A minibinder against the HPt domain-containing protein of Telmatospirillum siberiense

The starting design is a 66-residue minibinder that lays a four-stranded sheet across the helices of its target, an HPt domain-containing protein from Telmatospirillum siberiense. All structures and binding outcomes here are computed predictions, and none comes from an experiment.

Target sequence, possibly one domain of the protein: MMKVGQMTSWNSEKILDPGPLTEAFGSIDADARKTLELFLTSTRPLLGALQMKLLTGDLSGAAAAAHSAKGAANVTGAFRLGSLCAEICTLLRQGDGERAQALAIGLPDAFAEVQEAIRRL

Starting design: SIEEIKRALEEFFEENGIKAKILQSDDVLLVRVRDDDDGTTIYIFIFQIGDEIRVYVLEYSDDDDD

The two are predicted to dock like this:
Amino acid sequence: MMKVGQMTSWNSEKILDPGPLTEAFGSIDADARKTLELFLTSTRPLLGALQMKLLTGDLSGAAAAAHSAKGAANVTGAFRLGSLCAEICTLLRQGDGERAQALAIGLPDAFAEVQEAIRRL
Amino acid sequence: SIEEIKRALEEFFEENGIKAKILQSDDVLLVRVRDDDDGTTIYIFIFQIGDEIRVYVLEYSDDDDD
Repeated sequence: MMKVGQMTSWNSEKILDPGPLTEAFGSIDADARKTLELFLTSTRPLLGALQMKLLTGDLSGAAAAAHSAKGAANVTGAFRLGSLCAEICTLLRQGDGERAQALAIGLPDAFAEVQEAIRRL
Repeated sequence: SIEEIKRALEEFFEENGIKAKILQSDDVLLVRVRDDDDGTTIYIFIFQIGDEIRVYVLEYSDDDDD
């Protein structure tokens, strides 16, 4: 018998949740917008480094980059991107570079979703 | 380590009466520093990436001229 709860967790992740920054700063206004701007400018090159390290076989460097991108995404509420980075990091630490590379193909689109969500704020 | 940096920042801000907020997720710090005197806010991301620390800074001033 199949059990309730077979839904995947990635389907429930928000592209951008205002909760973390609202809790931290008390409101979603200038602080949130500036924080998200800084997130974009700091994290885009980190994701580029992640992809380059995968291409050149530096799996430990790629895992470190994925771990840091996960932290930045989660502290700002970009939970879908954060979840993708977390899965990539887990696969890399397990030595599964092939599956990590396959997931990493989705990083540009996941980042673009965050950019779009920020624009609609 | 990012925890040592966080503690050092907390002590520095407290000792100097600096209004600041620090958020943490994993090995990333998000810091907001306010300067009440001139209305400047500084946003800082601090990343620990393996053995390296990377720091990104954004300064914002509320300027009526713009």

At the center of the sheet, binder Phe45 lies among target Leu38, Phe39, Ala72, Val75 and Thr76, flanked by binder Val28, Leu30 and Phe47. Binder Asp26 and Asp27 reach from a loop to target Lys70 and His67, while binder Arg32, Arg34 and Tyr43 gather around target Asp31.

The mutant D27H is predicted to bind more weakly than the starting design. Binder Asp27 hydrogen bonds to target His67, and histidine keeps the contact but loses the bond, which probably explains the setback.

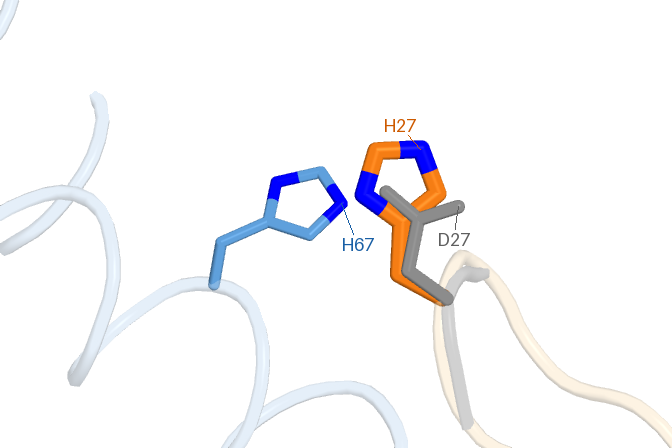
D27H beside target His67, with the old side chain in gray, the new one in orange and the target in blue. The close-ups each come from a single predicted structure, whose polar contacts are dashed; the description keeps to bonds found in a majority of the models.

L30I comes out behind in the prediction. Either side chain meets target Thr35 and Val75 from strand 2, but with isoleucine, binder Phe45 leaves target Ala72, Val75 and Thr76 for Thr35. Branching close to the backbone seems to disturb the neighboring ring.

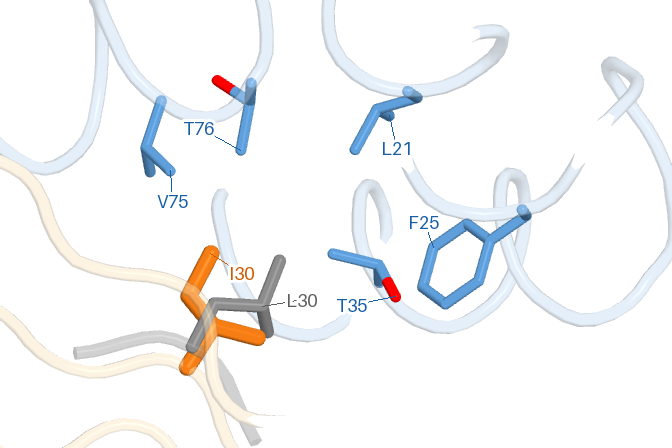
L30I among target Phe25, Thr35, Val75 and Thr76.

L23Y+V28I+R32N+Y56H is predicted to weaken binding greatly. The mutant has no reliable placement on the target, so its contacts are unknown. It removes the salt bridge from binder Arg32 to target Asp31 and enlarges binder Val28, which lies against target Gly71 and Ala72. Either could matter, but neither is isolated.

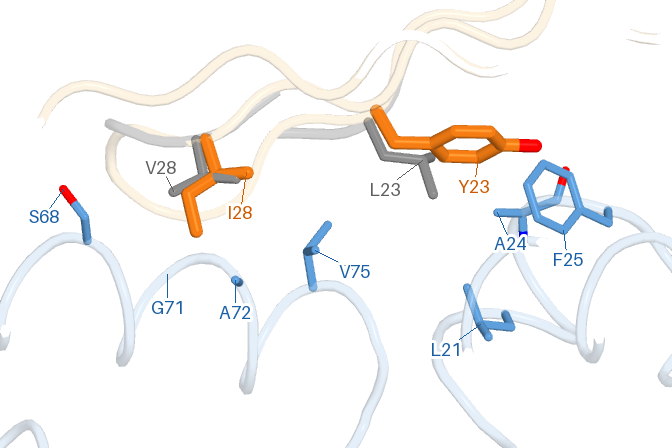
V28I and L23Y, overlaid on the earlier pose, near target Ala24, Gly71, Ala72 and Val75.

L30I+R32Y+F45M+F47W is a far poorer predicted binder, again with an uncertain placement. It repeats the unfavorable L30I, removes the charge of binder Arg32 and reshapes both phenylalanines of strand 3, leaving several possible causes.

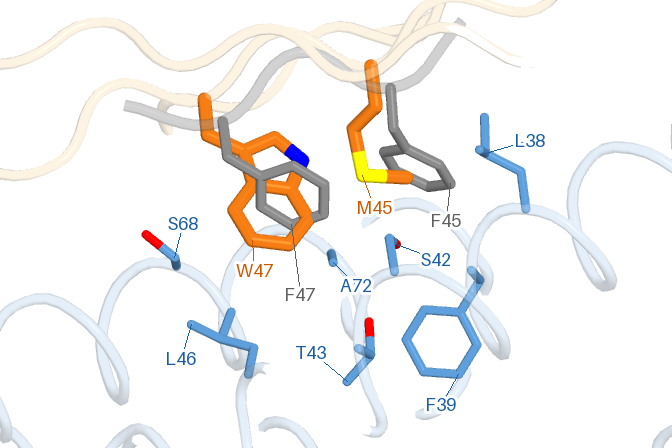
F45M and F47W with target Leu38, Phe39, Ser42, Leu46 and Ala72.

F47M+I49V is predicted to bind more tightly and becomes the best design so far. On strand 3, binder Phe47 touches target Ser42, Leu46, Ser68 and Ala72, whereas methionine keeps only Ser68. Binder Val49 retains target Ala64 and picks up Leu46, and binder Ser25 gains target Asn74. Slimmer side chains may let the sheet settle against the helices, though the two substitutions cannot be judged separately.

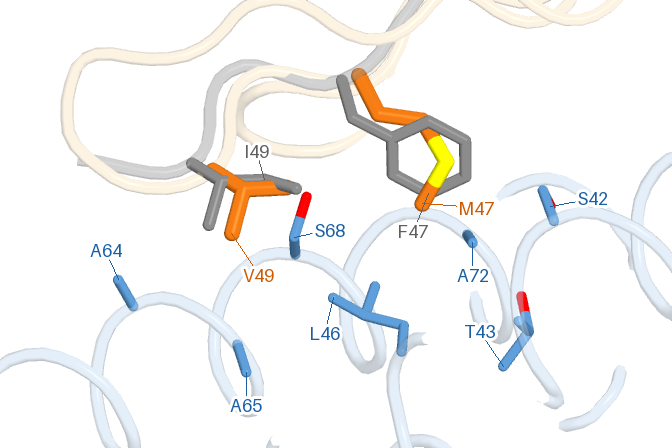
F47M and I49V facing target Ser42, Leu46, Ala64 and Ser68.

Added to that design, Y43I is favored by the calculation and is carried forward. The tyrosine on strand 3 hydrogen bonds to target Asp31 and leans on Lys34; isoleucine rests against target Lys34, Thr35 and Leu38. Binder Tyr60 takes over the hydrogen bond to target Asp31, while binder Arg34 loses its salt bridge there. A compact hydrophobic side chain appears to suit this stretch of helix.

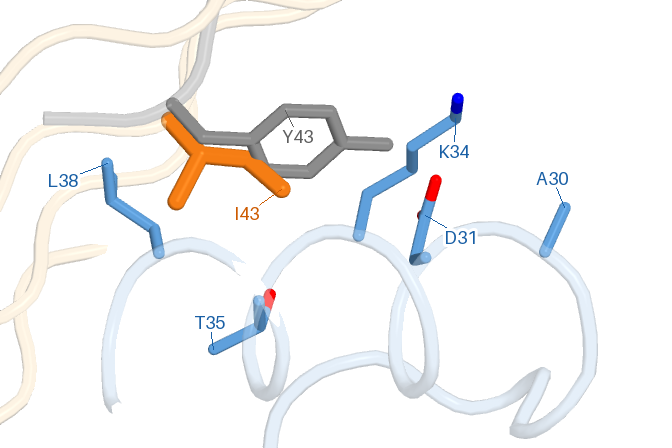
Y43I beside target Asp31, Lys34, Thr35 and Leu38.

K21M+D26Q+F45W+V49S comes out far behind in the prediction. The binder loses the salt bridge from Asp26 to target Lys70 and the hydrogen bond from Lys21 to the backbone of target Ala24, and its Ser49 hardly reaches target Leu46. Binder Trp45 keeps the phenylalanine's partners, adding target Thr35 and a hydrogen bond to target Ser42. The larger ring may be too bulky, or its gains may simply be outweighed.

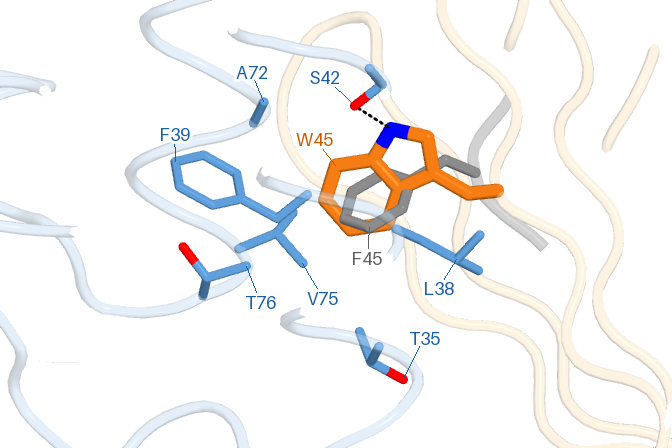
F45W among target Thr35, Leu38, Phe39, Ser42 and Val75.

The calculation disfavors S25R+V49L+Y56N+L58I. On strand 1, binder Arg25 forms a salt bridge with target Glu23 but gives up the serine's contact with target Gly71. Binder Leu49 adds target Ala65, binder Asn56 keeps the tyrosine's partners, and binder Ile58 draws away from target Lys34 and Leu38. The loss of close packing may cost more than the new charge pair returns.

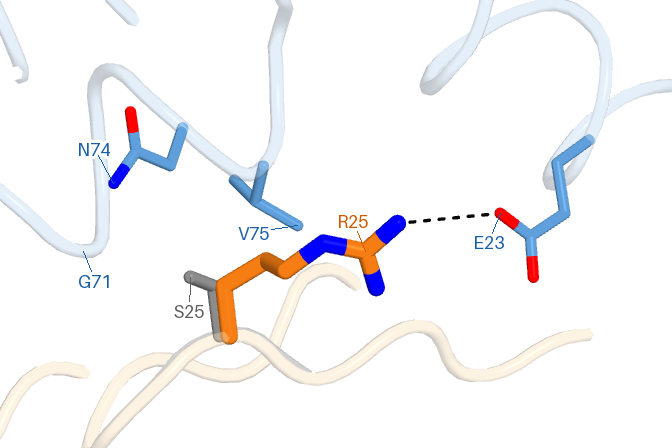
S25R with target Glu23, Gly71, Asn74 and Val75.

L23A+L58G+E59Q+Y60I leaves predicted binding about the same and is not kept. Binder Ala23 only grazes target Ala24, as binder Gly58 and Gln59 do target Lys34. Binder Ile60 lacks the hydrogen bond to target Asp31 but lies against target Ala30, Asp31 and Lys34. These outer positions seem tolerant, unless gains such as binder Ile43 reaching target Phe25 offset the losses.

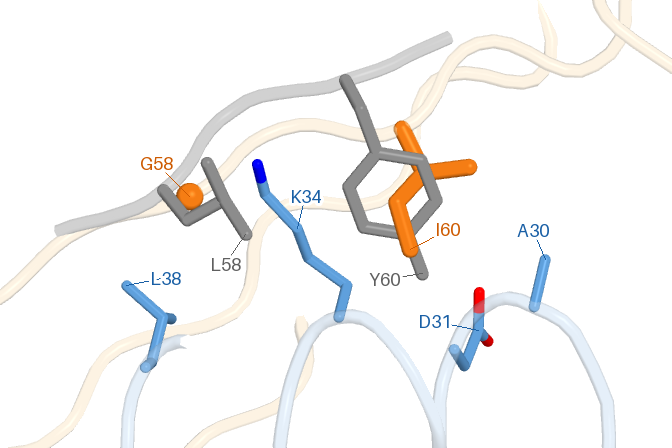
Y60I and L58G near target Ala30, Asp31, Lys34 and Leu38.

S25T+R32G is predicted to weaken binding. Binder Thr25 keeps target Gly71 and Val75 but loses Asn74. Glycine removes both the contact of binder Arg32 with target Phe25 and its salt bridge to target Asp31. That looks the likelier cause, especially as glycine also tends to destabilize a strand.

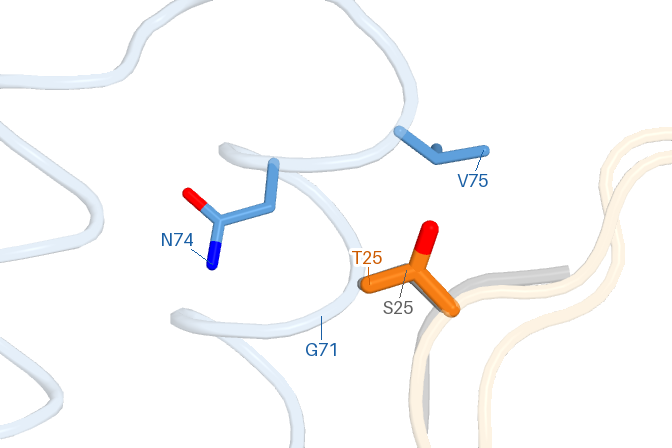
S25T against target Gly71, Asn74 and Val75.

L23M+Q24S+D26S+L30H is predicted to bind far more weakly, and no dependable complex emerges. Plausibly the binder misses the pairing of its Asp26 with target Lys70, and a polar histidine fits badly where its Leu30 meets target Thr35 and Val75.

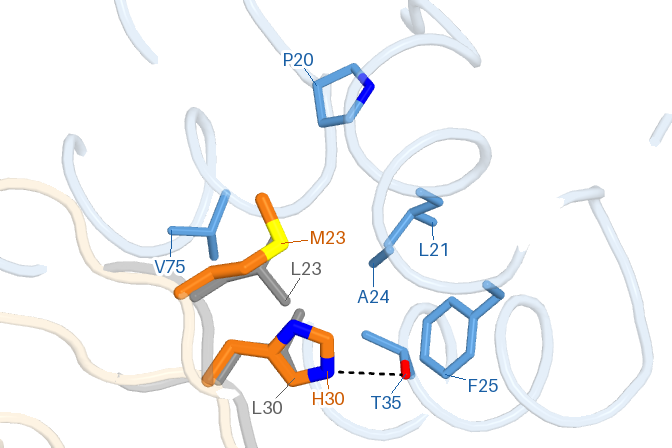
L30H and L23M with target Ala24, Phe25, Thr35 and Val75.

K21R+D38K+F45I+Y60I comes out ahead in the prediction and becomes the best design so far. Binder Ile45 keeps only target Leu38 and Phe39 from the phenylalanine's partners. Binder Arg21 and Ile60 give up hydrogen bonds to target Ala24 and Asp31, respectively, and binder Lys38, in a loop, makes no lasting contact. Although binder Ile43 gains target Phe25, the contact changes are mostly losses and do not explain the improvement.

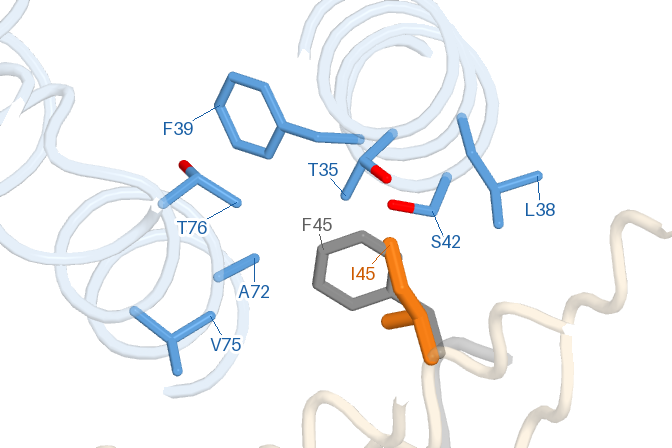
F45I among target Leu38, Phe39, Ala72 and Val75.

I43E+I60T is a poorer predicted binder than that design. Binder Glu43 hydrogen bonds to target Thr35, but abandons target Phe25 and Leu38 and brings a negative charge close to target Asp31. Binder Thr60 retains only target Lys34. Repulsion and lost hydrophobic contact are the likely costs.

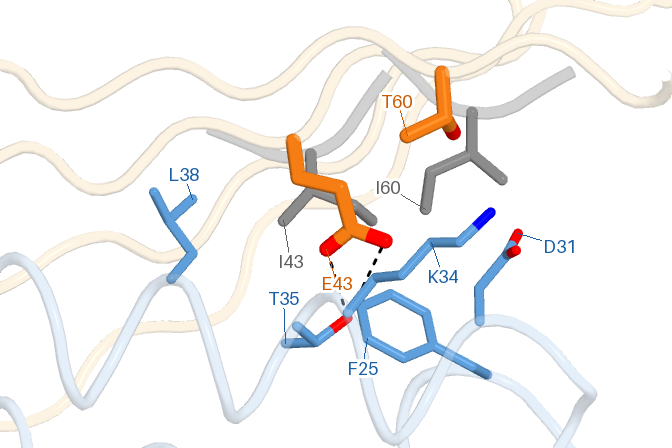
I43E and I60T near target Phe25, Asp31, Lys34 and Thr35.

With I43L+I45L+R54E+L58R, the binder is predicted to bind more weakly. Its Leu43 loses target Phe25 and Leu38 while gaining Lys34, its Leu45 loses target Phe39, and its Glu54 makes no stable contact. Binder Arg58 pairs with target Glu37 but sits near the like charge of target Lys34, where leucine offers nonpolar contact. Both side-chain shape and charge may contribute.

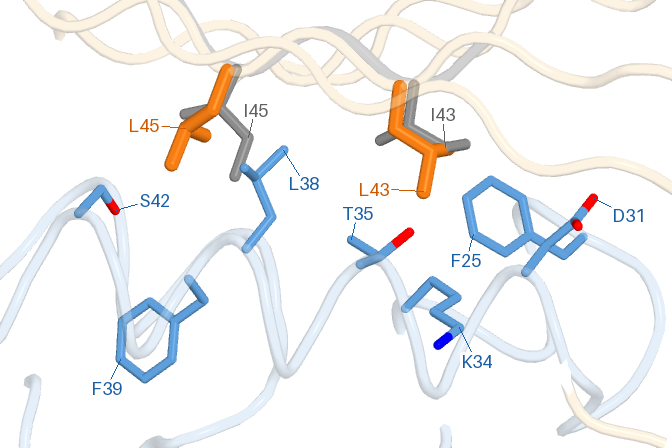
I43L and I45L with target Phe25, Lys34, Thr35, Leu38 and Phe39.

L30T+I60L is strongly disfavored by the calculation, which cannot place the mutant with any certainty. Threonine puts a polar, beta-branched side chain where binder Leu30 meets target Thr35 and Val75. The earlier result for L30I makes this the likelier cause, although I60L is not tested alone.

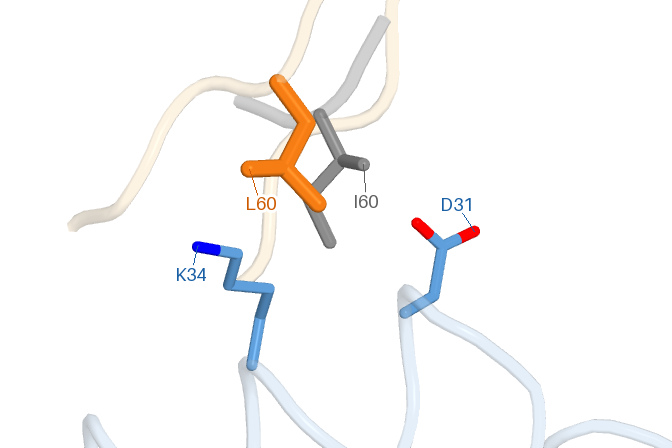
I60L beside target Asp31 and Lys34.

I43P+I45F+I60Y+D66Q falls far behind in the prediction. Binder Phe45 regains target Ala72 and Val75, binder Tyr60 hydrogen bonds to target Lys34, and binder Gln66 stays off the interface. Binder Pro43 touches target Lys34, Thr35 and Leu38 but loses Phe25. Since both aromatics occur in earlier best designs, suspicion falls on proline, which lacks the backbone NH used in pairing strands.

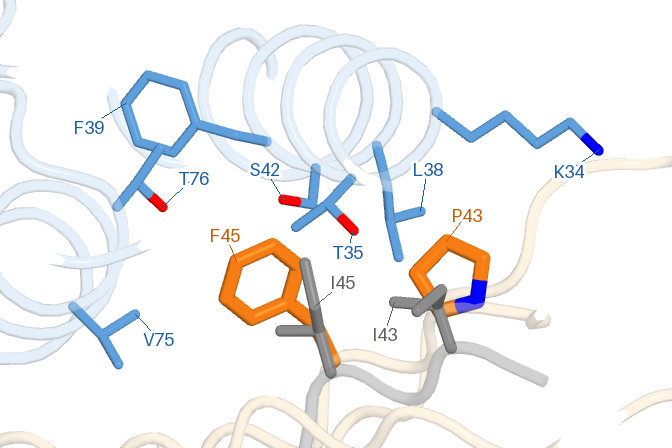
I45F and I43P facing target Lys34, Thr35, Leu38, Phe39 and Val75.

R21E+R32Q+I43V+G50S is predicted to weaken binding sharply and yields no trustworthy arrangement. Binder Arg32 and Ile43 both touch target Phe25 in the best design so far, so shortening them together may uncover that ring. Binder positions 21 and 50 only skim the target beforehand, but cannot be ruled out.

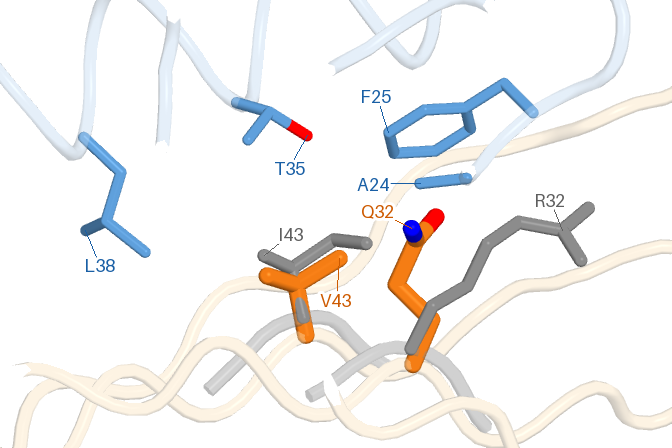
I43V and R32Q, overlaid on the earlier pose, near target Ala24, Phe25, Thr35 and Leu38.

D26R+R32Y+V49A+R54N is a much poorer predicted binder, with its position on the target unresolved. Arginine at binder position 26 would face target Lys70 with a like charge in place of a salt bridge, and alanine at 49 would offer less to target Leu46. Both explanations are inferred from the earlier complex.

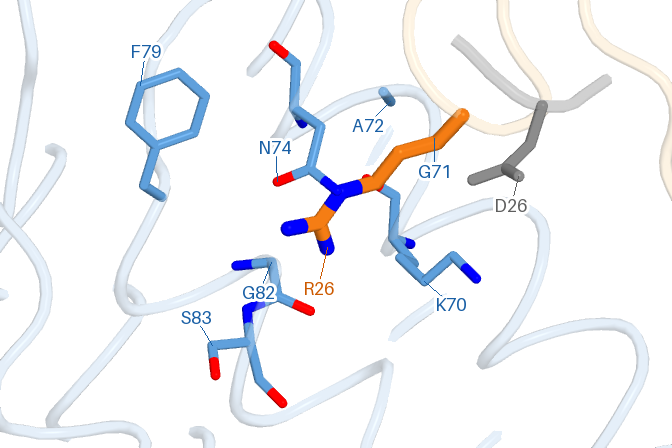
D26R, overlaid on the earlier pose, near target Lys70, Gly71 and Asn74.

E14R+L23A+S25A+D65L is predicted to strengthen binding and is kept. Binder Ala25 holds the serine's contacts with target Gly71, Asn74 and Val75, while binder Ala23 largely withdraws from target Glu23 and Ala24. Binder Leu65 makes a new contact with target Ala30, and Arg14, on the binder's helix, has no regular partner on the target. The added nonpolar contact and the removal of a hydroxyl from a close fit may both help, but neither is isolated.

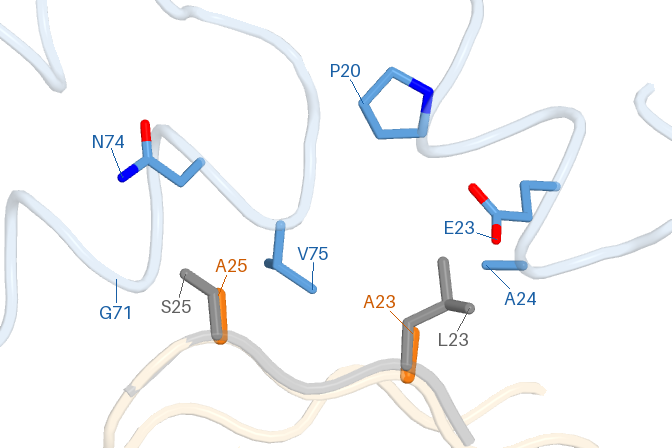
S25A and L23A with target Glu23, Ala24, Gly71, Asn74 and Val75.

This mutant is the best design overall and is predicted to bind far more tightly than the start. It carries E14R+K21R+L23A+S25A+D38K+Y43I+F45I+F47M+I49V+Y60I+D65L.

Final design: SIEEIKRALEEFFRENGIKARIAQADDVLLVRVRDDDKGTTIIIIIMQVGDEIRVYVLEISDDDLD

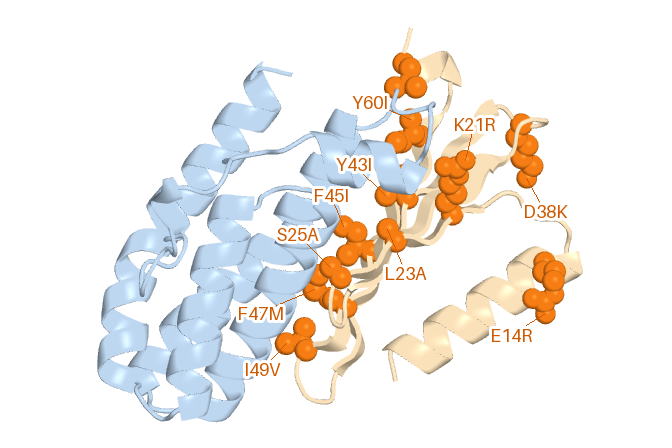
The whole final complex, with the target in pale blue, the binder in pale orange and side chains that differ from the start as orange spheres.

The predictions favor a sheet with a mostly aliphatic face against this target. Binder Leu30 and Ile43 cover target Phe25 and Thr35, and single substitutions support both: leucine over isoleucine at 30, and isoleucine over tyrosine at 43. Binder Ile45 meets target Leu38 and Phe39, binder Met47 and Val49 meet target Leu46, and the binder's small Ala25 and Val28 fit over target Gly71. At the edge, binder Ile60 lies against target Asp31 and Lys34, and binder Leu65 against target Ala30. Support for these choices comes only from combined substitutions.

Around that face, the favored design keeps acidic side chains at binder positions 26 and 27 for target Lys70 and His67, and arginine at 32 for target Phe25 and Asp31. Hydrogen bonds also join binder Arg21 to the backbone of target Phe25, and the backbone of binder Gln48 to target Ser68. The calculation disfavors mutants that replace those acids or binder Arg32, put polar or beta-branched residues at position 30, introduce proline into strand 3, or bring like charges near target Asp31, Lys34 or Lys70. Bigger side chains and additional contacts do not by themselves bring tighter predicted binding.